A phenylalanine juts from a strand of the target, a MoaD/ThiS family protein from an Acidilobales archaeon, offering a flat, greasy surface beside an acidic loop. An 82-residue minibinder covers this site with its third and fourth helices. All structures and outcomes here are computed: plausible predictions that no experiment has checked.

Target sequence: MHNTPNKSEAESRSPRRKKCGERRTDRVERAGDLRIRLFGSLKVYSGKDELVIKIDGKVKLRDLLANLVKLEPSLSRAIEVDGRVKPGYLVFINDADYMVYQGLDTEVSDDDIITLMPISHGGSPRHV

Starting binder: EIEELIKELEEVAKGGGSRALRKLRNKVEKLVEGDEEDQIFVRLQFNSLRILLKNKKKKRDDKSEKSVAKFIRTLVRFLLQQ

A model of the two together, with the target as the first chain:
């Protein structure tokens, strides 16, 4: 038995692109659209003020954010490849910061709206 | 004026109650009424703070204290930029 130089990565971190068998009901499986709003410099980097991601049912915020970086690489400025939020950036689920819920383990669905924004608004004083 | 708002924010963090929080939010919302993105930031941050303060009252642990302190520092930085 040897120490893996890991951080227990084997602990269910990977949202494998394994899309298998959960059609357990008569309802037609429909991917929901999860909306993600981008603010500040994130709009500039991505060229968009909103992204729409298809999801199946509920997903953990961590997995959603990791997938976002794959789909929109410019967001790597705010999000690590494993879904962690970098310093200087905020993530809101609907009308509150993700940390008021279950953090990155918070489950989100197409009923939710995610907002990404930098903490700073440019670093210089506004007019006055 | 900004210094006064920061003092009020720190008092709310100590347990000022929901009325004091709402009063403070209204003042800050007026301060940023000319900037749409600042308005959204303020709305989201104050709602998050409201929830965190309720959680802090229910369980007084080190984690909830650190969460509130982090949000207070973020709002203080925002106010100092105004």
């Amino acid at each position: 038995m040897h120490n893996t130089p890991n951080k227990s990565e084997a602990e269910s971190r990977s949202p494998r692109r394994k899309k298998c068998g959960e059609r357990r009901t008569d309802r037609v499986e429909r991917a929901g659209d999860l909306r993600i709003r981008l603010f500040g410099s994130l709009k500039v980097y991505s060229g968009k003020d909103e992204l729409v991601i298809k999801i199946d049912g509920k997903v953990k915020l961590r997995d959603l954010l990791a997938n976002l970086v794959k789909l929109e690489p410019s967001l790597s400025r705010a999000i690590e490849v494993d879904g962690r939020v970098k310093p200087g950036y905020l993530v809101f689920i609907n009308d509150a910061d993700y940390m008021v819920y279950q953090g990155l383990d918070t489950e989100v669905s197409d009923d939710d709206i995610i907002t990404l924004m930098p903490i700073s608004h440019g670093g210089s004083p506004r007019h006055v | 004026e900004i210094e006064e708002l920061i003092k009020e924010l720190e008092e709310v963090a100590k347990g000022g109650g929901s009325r004091a929080l709402r009063k403070l939010r209204n003042k800050v919302e007026k301060l940023v009424e000319g900037d749409e993105e600042d308005q959204i930031f303020v709305r989201l941050q104050f709602n998050s703070l409201r929830i965190l303060l309720k959680n802090k009252k229910k369980k007084r642990d080190d984690k909830s204290e650190k969460s509130v302190a982090k949000f207070i520092r973020t709002l203080v930085r925002f106010l100092l930029q105004q």

That phenylalanine is the target's Phe92, and the loop carries its Asp95 and Asp97. Each mutant is built on the running best and compared with it.

## Positions 35 and 37

The first mutant changes binder aspartate 35 to leucine and glutamate 37 to isoleucine. The aspartate grazes target Arg126, while the glutamate rests on target Phe39, hydrogen-bonds to the Gly40 backbone and pairs with Lys43.

Predicted affinity holds steady, and the starting design stays. Binder Ile37 lies against target Phe39 and His121, so nonpolar contact may offset the lost polar bonds.

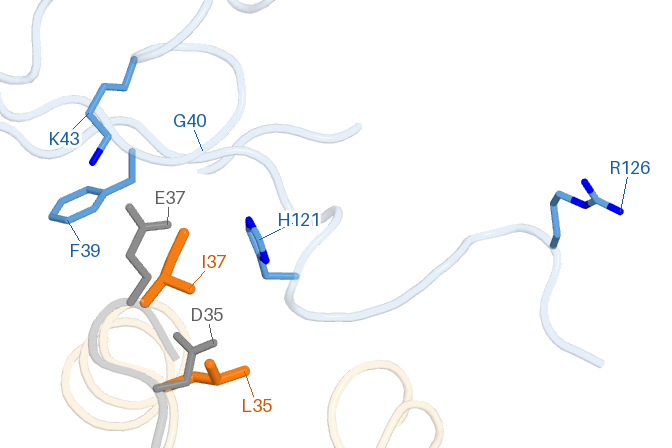
Glutamate 37 to isoleucine and aspartate 35 to leucine, with old side chains gray, new ones orange, and target residues including Phe39 and Lys43 blue. Throughout, dashed lines are the polar contacts of just the one model drawn; only those that persist from model to model count as bonds in the text.

## Positions 37 and 41

Next come glutamate 37 to arginine and phenylalanine 41 to valine, replacing the partner of target Lys43 and a ring on target Leu90 and Met117.

The mutant ranks lower and is dropped. The arginine bonds to the target backbone from Pro118 to Ser120, and the valine keeps the ring's neighbours. Positive charge near target Lys43 could be responsible, as could valine's smaller surface.

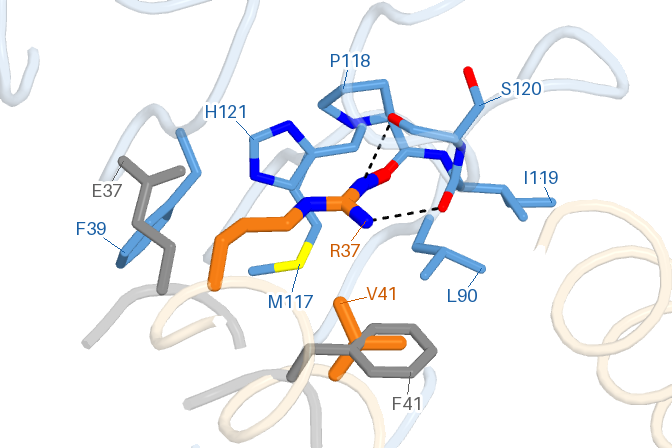
Glutamate 37 to arginine and phenylalanine 41 to valine, with target Phe39, Leu90 and Met117 to His121.

## Positions 48 and 81

This mutant takes serine 48 to methionine and glutamine 81 to methionine. The serine sits against target Ala96 and bonds to the Asp97 backbone; the glutamine only skims the target's tail.

Binding is far less likely, by the model, which finds no convincing placement. Methionine probably cannot fit the serine's snug polar spot. Neither replacement is kept.

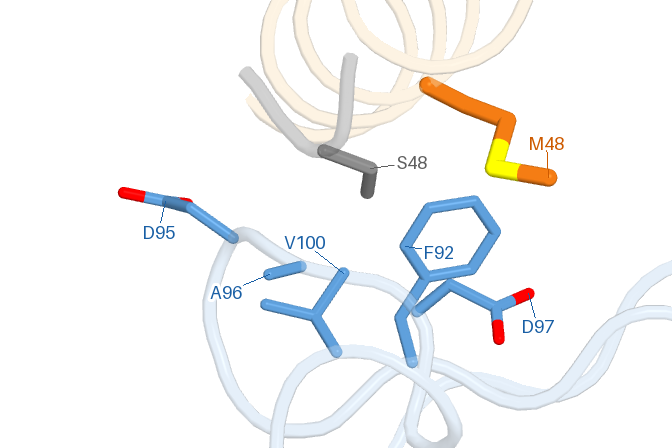
Serine 48 to methionine, with target Ala96, Asp97 and Val100.

## Positions 44 and 48

Leucine 44 to glutamate accompanies serine 48 to asparagine. The leucine covers target Phe92 and Asp95, one helical turn from the serine.

Predicted affinity decreases sharply, leaving no reliable complex, and the pair is discarded. A likely cause is negative charge pressed against an aromatic ring and an acidic loop.

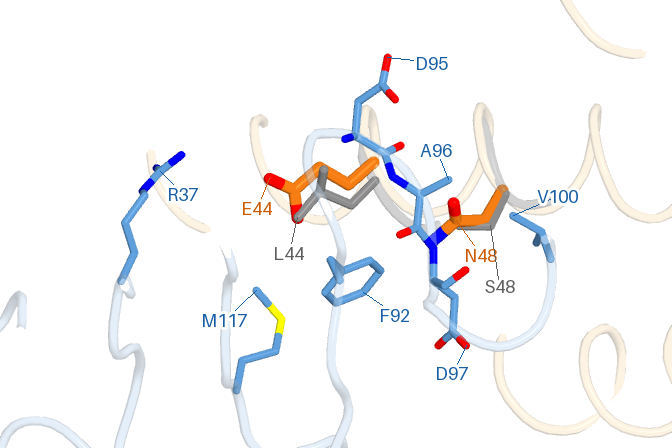
Leucine 44 to glutamate and serine 48 to asparagine, overlaid on the earlier pose near target Phe92 and Asp95.

## Positions 44 and 48 again

At the same contacts with target Phe92 and the acidic loop, the replacements are now leucine 44 to alanine and serine 48 to arginine.

This mutant ranks far lower and is set aside, its docking uncertain. Arginine might seem suited to an acidic loop, but it may be too large here, while alanine would leave the ring uncovered.

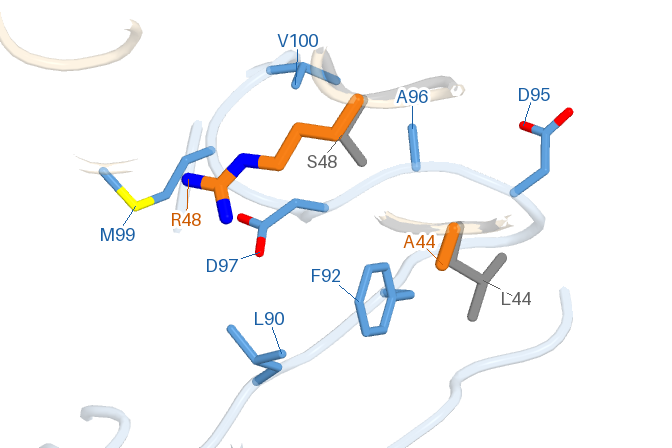
Serine 48 to arginine and leucine 44 to alanine, overlaid on the earlier pose near target Phe92 and Asp97.

## Positions 40 and 44

Isoleucine 40 to asparagine and leucine 44 to aspartate alter the side chains resting on target Phe39 and Phe92, respectively.

The pair is predicted to impair binding severely and is not retained. No dependable arrangement emerges, plausibly because both target rings lose nonpolar partners.

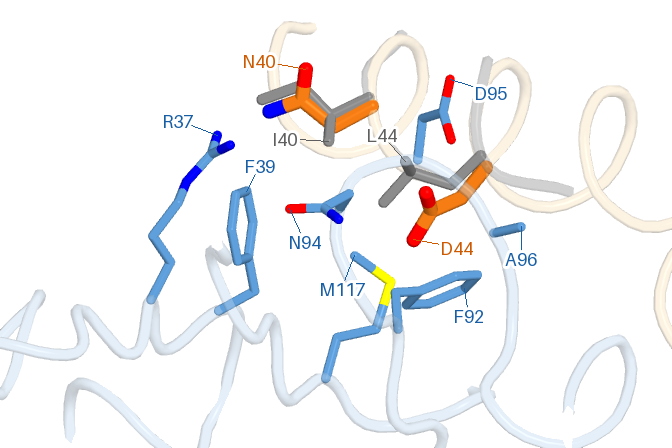
Leucine 44 to aspartate and isoleucine 40 to asparagine, overlaid on the earlier pose near target Phe39 and Phe92.

## Another pairing at 44 and 48

Leucine 44 to phenylalanine and serine 48 to threonine revisit the contacts with target Phe92 and Asp95 to Asp97.

Predicted affinity increases, making this the running best. Binder Phe44 keeps leucine's partners and reaches target Thr115. Binder Thr48 preserves the bond to the target's Asp97 backbone and meets Val100. Both add surface while conserving their chemistry, so either could explain the gain.

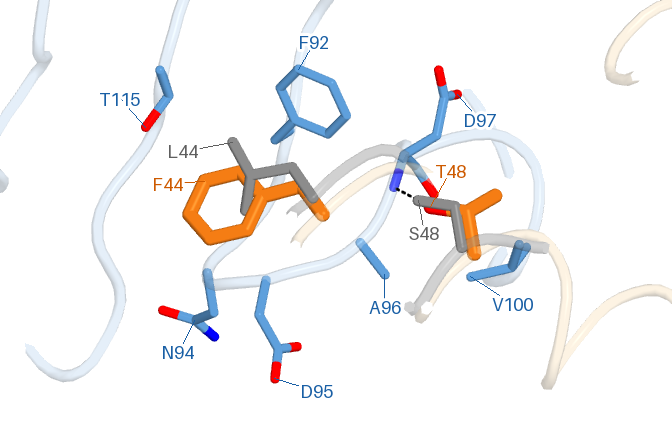
Leucine 44 to phenylalanine and serine 48 to threonine, with target Phe92, Asp97, Val100 and Thr115.

## Positions 41 and 78

Phenylalanine 41 to arginine comes with phenylalanine 78 to leucine. Both rings touch target His121, and the first also meets Leu90 and Met117.

The ranking hardly moves, so the rings stay. The arginine lies along target Met117 and bonds to the Pro118 and Ile119 backbone, perhaps compensating for lost ring contacts and the loss of binder Glu37's salt bridge.

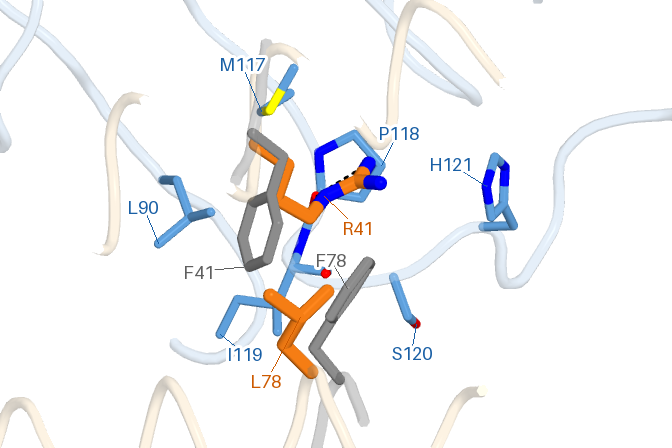
Phenylalanine 41 to arginine and phenylalanine 78 to leucine, with target Met117 to His121.

## Positions 45 and 51

Glutamine 45 to asparagine shortens a side chain on target Phe92, and isoleucine 51 to lysine puts a charge beside target Val100.

The result is expected to be a much stronger binder and becomes the running best. Both positions keep their partners. Elsewhere, binder Asn55 bonds to the target's Val100 backbone, and binder Lys70 and Phe71 reach target Met99 and Leu90, respectively. Lysine may complement the acidic loop, though its effect cannot be separated from asparagine's.

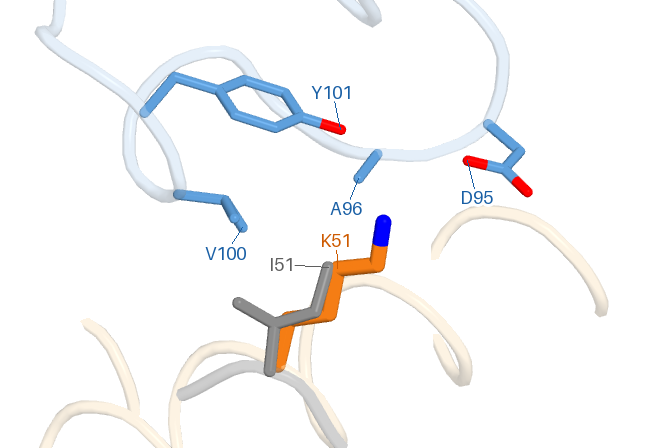
Isoleucine 51 to lysine, with target Asp95, Ala96, Val100 and Tyr101.

## Positions 44 and 58

Phenylalanine 44 to leucine is paired with lysine 58 to glutamate. The ring touches target Phe92, Asn94, Asp95 and Thr115; the lysine has no lasting partner.

Binding is about as likely as before, by the model, and the running best stands. Leucine retains most of those contacts, suggesting that aromaticity is optional. Binder Lys51 also forms a salt bridge with target Asp95.

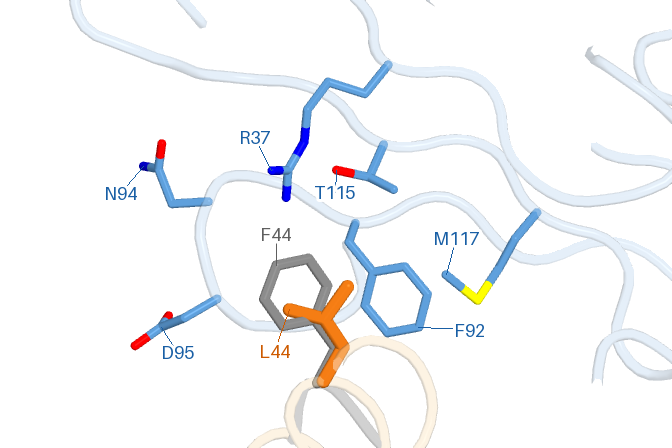
Phenylalanine 44 to leucine, with target Phe92, Asn94, Asp95 and Thr115.

## Positions 67 and 71

On the binder's fourth helix, serine 67 to tyrosine joins phenylalanine 71 to tyrosine. The serine brushes target Met99, and the phenylalanine contacts Leu90 and Asp97.

The mutant ranks lower and is dropped. The tyrosines engage target Met99 and Asp97, but binder Asn55 and Lys70 lose their holds. The added bulk may displace these neighbours.

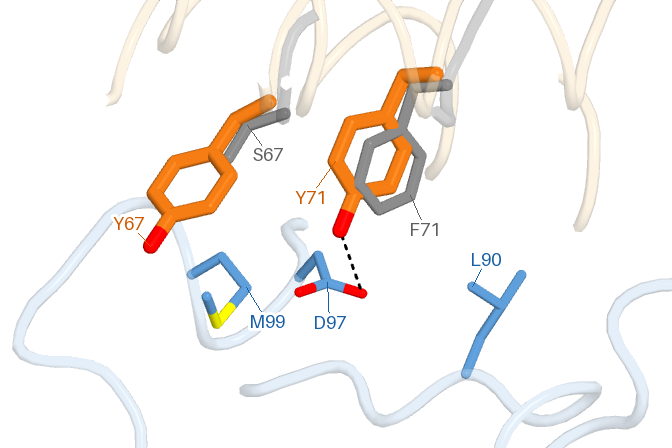
Phenylalanine 71 to tyrosine and serine 67 to tyrosine, with target Leu90, Asp97 and Met99.

## Positions 37 and 52

Glutamate 37 to proline replaces the partner of target Phe39 and Lys43, while leucine 52 to isoleucine reshapes a contact with target Val100.

Predicted affinity decreases, and neither is kept. Proline still meets Phe39, but isoleucine scarcely reaches Val100. Looser packing or proline's constraint on the helix could account for the decline.

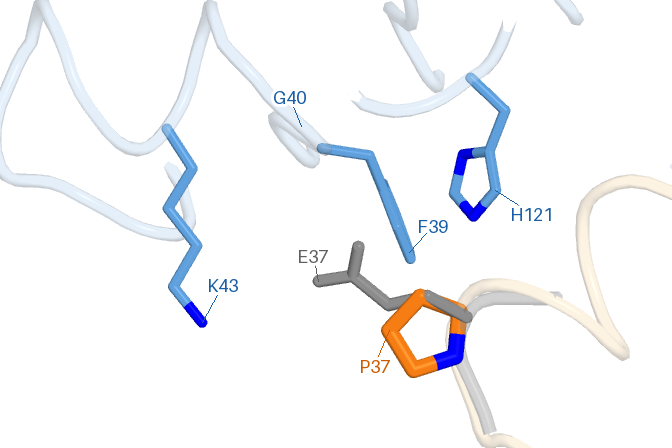
Glutamate 37 to proline, with target Phe39, Gly40 and Lys43.

## Positions 45 and 51 again

Asparagine 45 to phenylalanine and lysine 51 to glutamate change residues lying on target Phe92 and Val100.

Together they are predicted to impair binding, so the running best remains. The new ring makes little contact with Phe92, and binder Asn55 loses its backbone bond. Glutamate still touches target Val100 but may be repelled by Asp95.

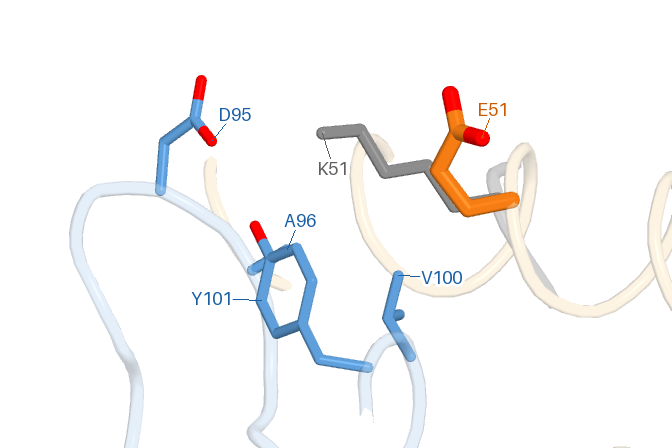
Lysine 51 to glutamate, with target Asp95 and Val100.

## Positions 40 and 67

Isoleucine 40 to valine trims a contact with target Phe39, and serine 67 to glycine removes a side chain grazing target Met99.

The ranking is essentially level, and neither is adopted. Valine still rests on Phe39, so the extra carbon seems dispensable.

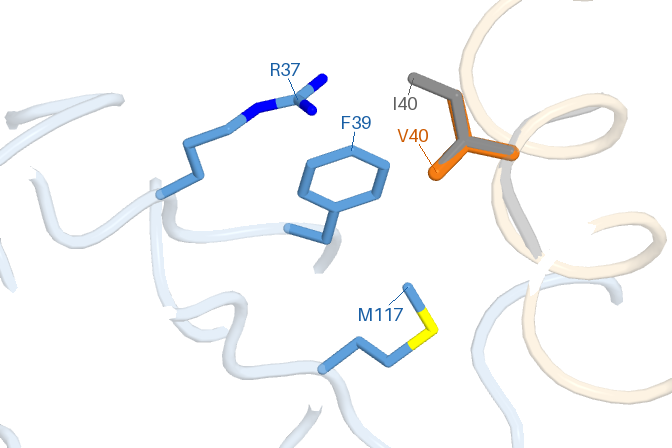
Isoleucine 40 to valine, with target Arg37, Phe39 and Met117.

## Positions 40 and 60

Isoleucine 40 to valine, on target Phe39, now accompanies arginine 60 to proline, in a binder loop with no persistent target contact.

This mutant ranks higher and becomes the running best. The contacts do not explain why: valine keeps the same partner and proline gains none. Proline may stiffen the loop, but it is not tested alone.

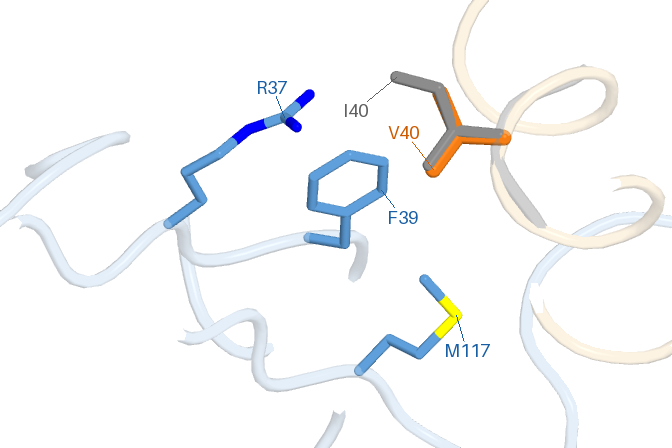
Isoleucine 40 to valine, beside target Phe39, Arg37 and Met117.

## Back to 40 and 67

Valine 40 to isoleucine restores the longer side chain on target Phe39, alongside serine 67 to alanine at the edge of target Met99.

Predicted affinity is little changed, and the running best holds. Both contacts persist, which hints that the previous gain owes more to proline than to valine.

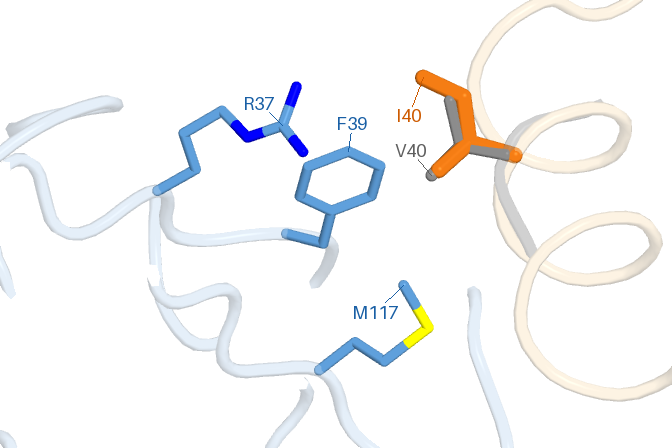
Valine 40 to isoleucine, with target Arg37, Phe39 and Met117.

## Positions 37 and 71

Glutamate 37 to glutamine neutralizes the partner of target Lys43, and phenylalanine 71 to threonine removes a ring from target Leu90 and Asp97.

The mutant is expected to bind about equally well and is not carried forward. Glutamine keeps target Phe39 and the Gly40 backbone bond, so the salt bridge looks optional. Binder Phe41 picks up target Leu90, possibly covering for the missing ring.

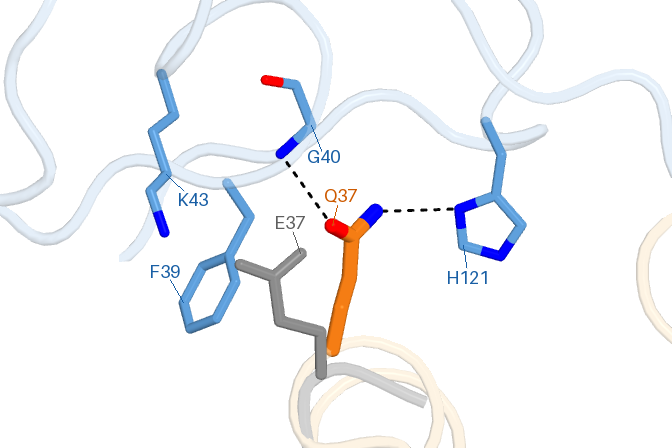
Glutamate 37 to glutamine, with target Phe39, Gly40 and Lys43.

## Positions 38 and 44

Aspartate 38 to alanine is combined with phenylalanine 44 to leucine. The aspartate lightly touches target His121 to Gly123, and the ring covers the patch around target Phe92.

There is no real shift in rank, and neither is kept. Leucine again reaches target Phe92, Asp95 and Thr115, and the aspartate apparently contributes little.

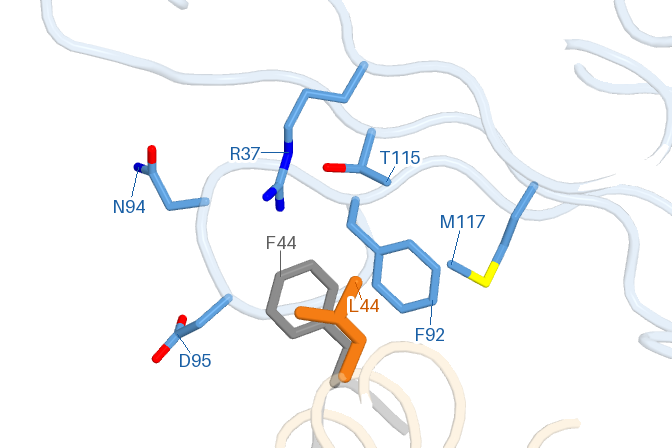
Phenylalanine 44 to leucine, with target Phe92, Asp95 and Thr115.

## The overall best

The best design carries isoleucine 40 to valine, leucine 44 to phenylalanine, glutamine 45 to asparagine, serine 48 to threonine, isoleucine 51 to lysine and arginine 60 to proline. It ranks far higher than the start, with a confidently predicted interface.

Final binder: EIEELIKELEEVAKGGGSRALRKLRNKVEKLVEGDEEDQVFVRFNFNTLRKLLKNKKKKPDDKSEKSVAKFIRTLVRFLLQQ

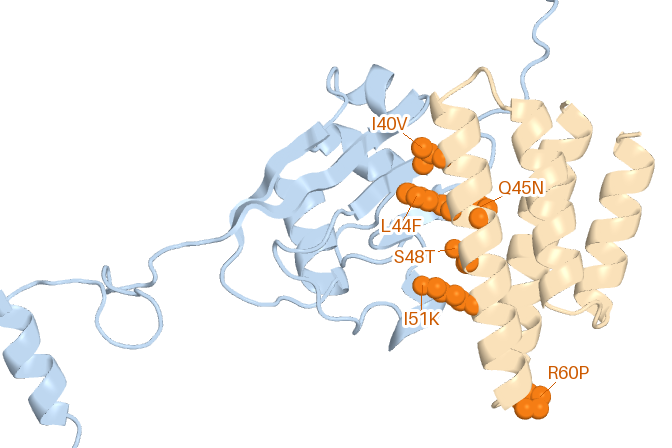
The final complex, with the target pale blue, the binder pale orange and side chains that differ from the start as orange spheres.

## What this target wants

The predictions favor a third helix that covers the target's aromatic rings with nonpolar side chains: valine or isoleucine at binder position 40 for target Phe39, and leucine or phenylalanine at 44 for target Phe92. At binder position 48, they favor a small hydroxyl-bearing residue that bonds to the target's Asp97 backbone, threonine in the best design. Binder Asn45 and Lys51 are favored as a pair, with the lysine spanning target Val100 and Asp95. Binder Asn47 and Asn55 add hydrogen bonds to the target backbone, and binder Leu52 rests on target Val100.

Binder positions 37, 41 and 71 appear more forgiving, though only of some replacements. Because every mutant carries two changes, the warnings are inferences. The predictions disfavor arginine or proline at 37, negative charge at 51 and paired tyrosines at 67 and 71. Above all, they disfavor acidic or tiny side chains at 44 and anything larger than threonine at 48.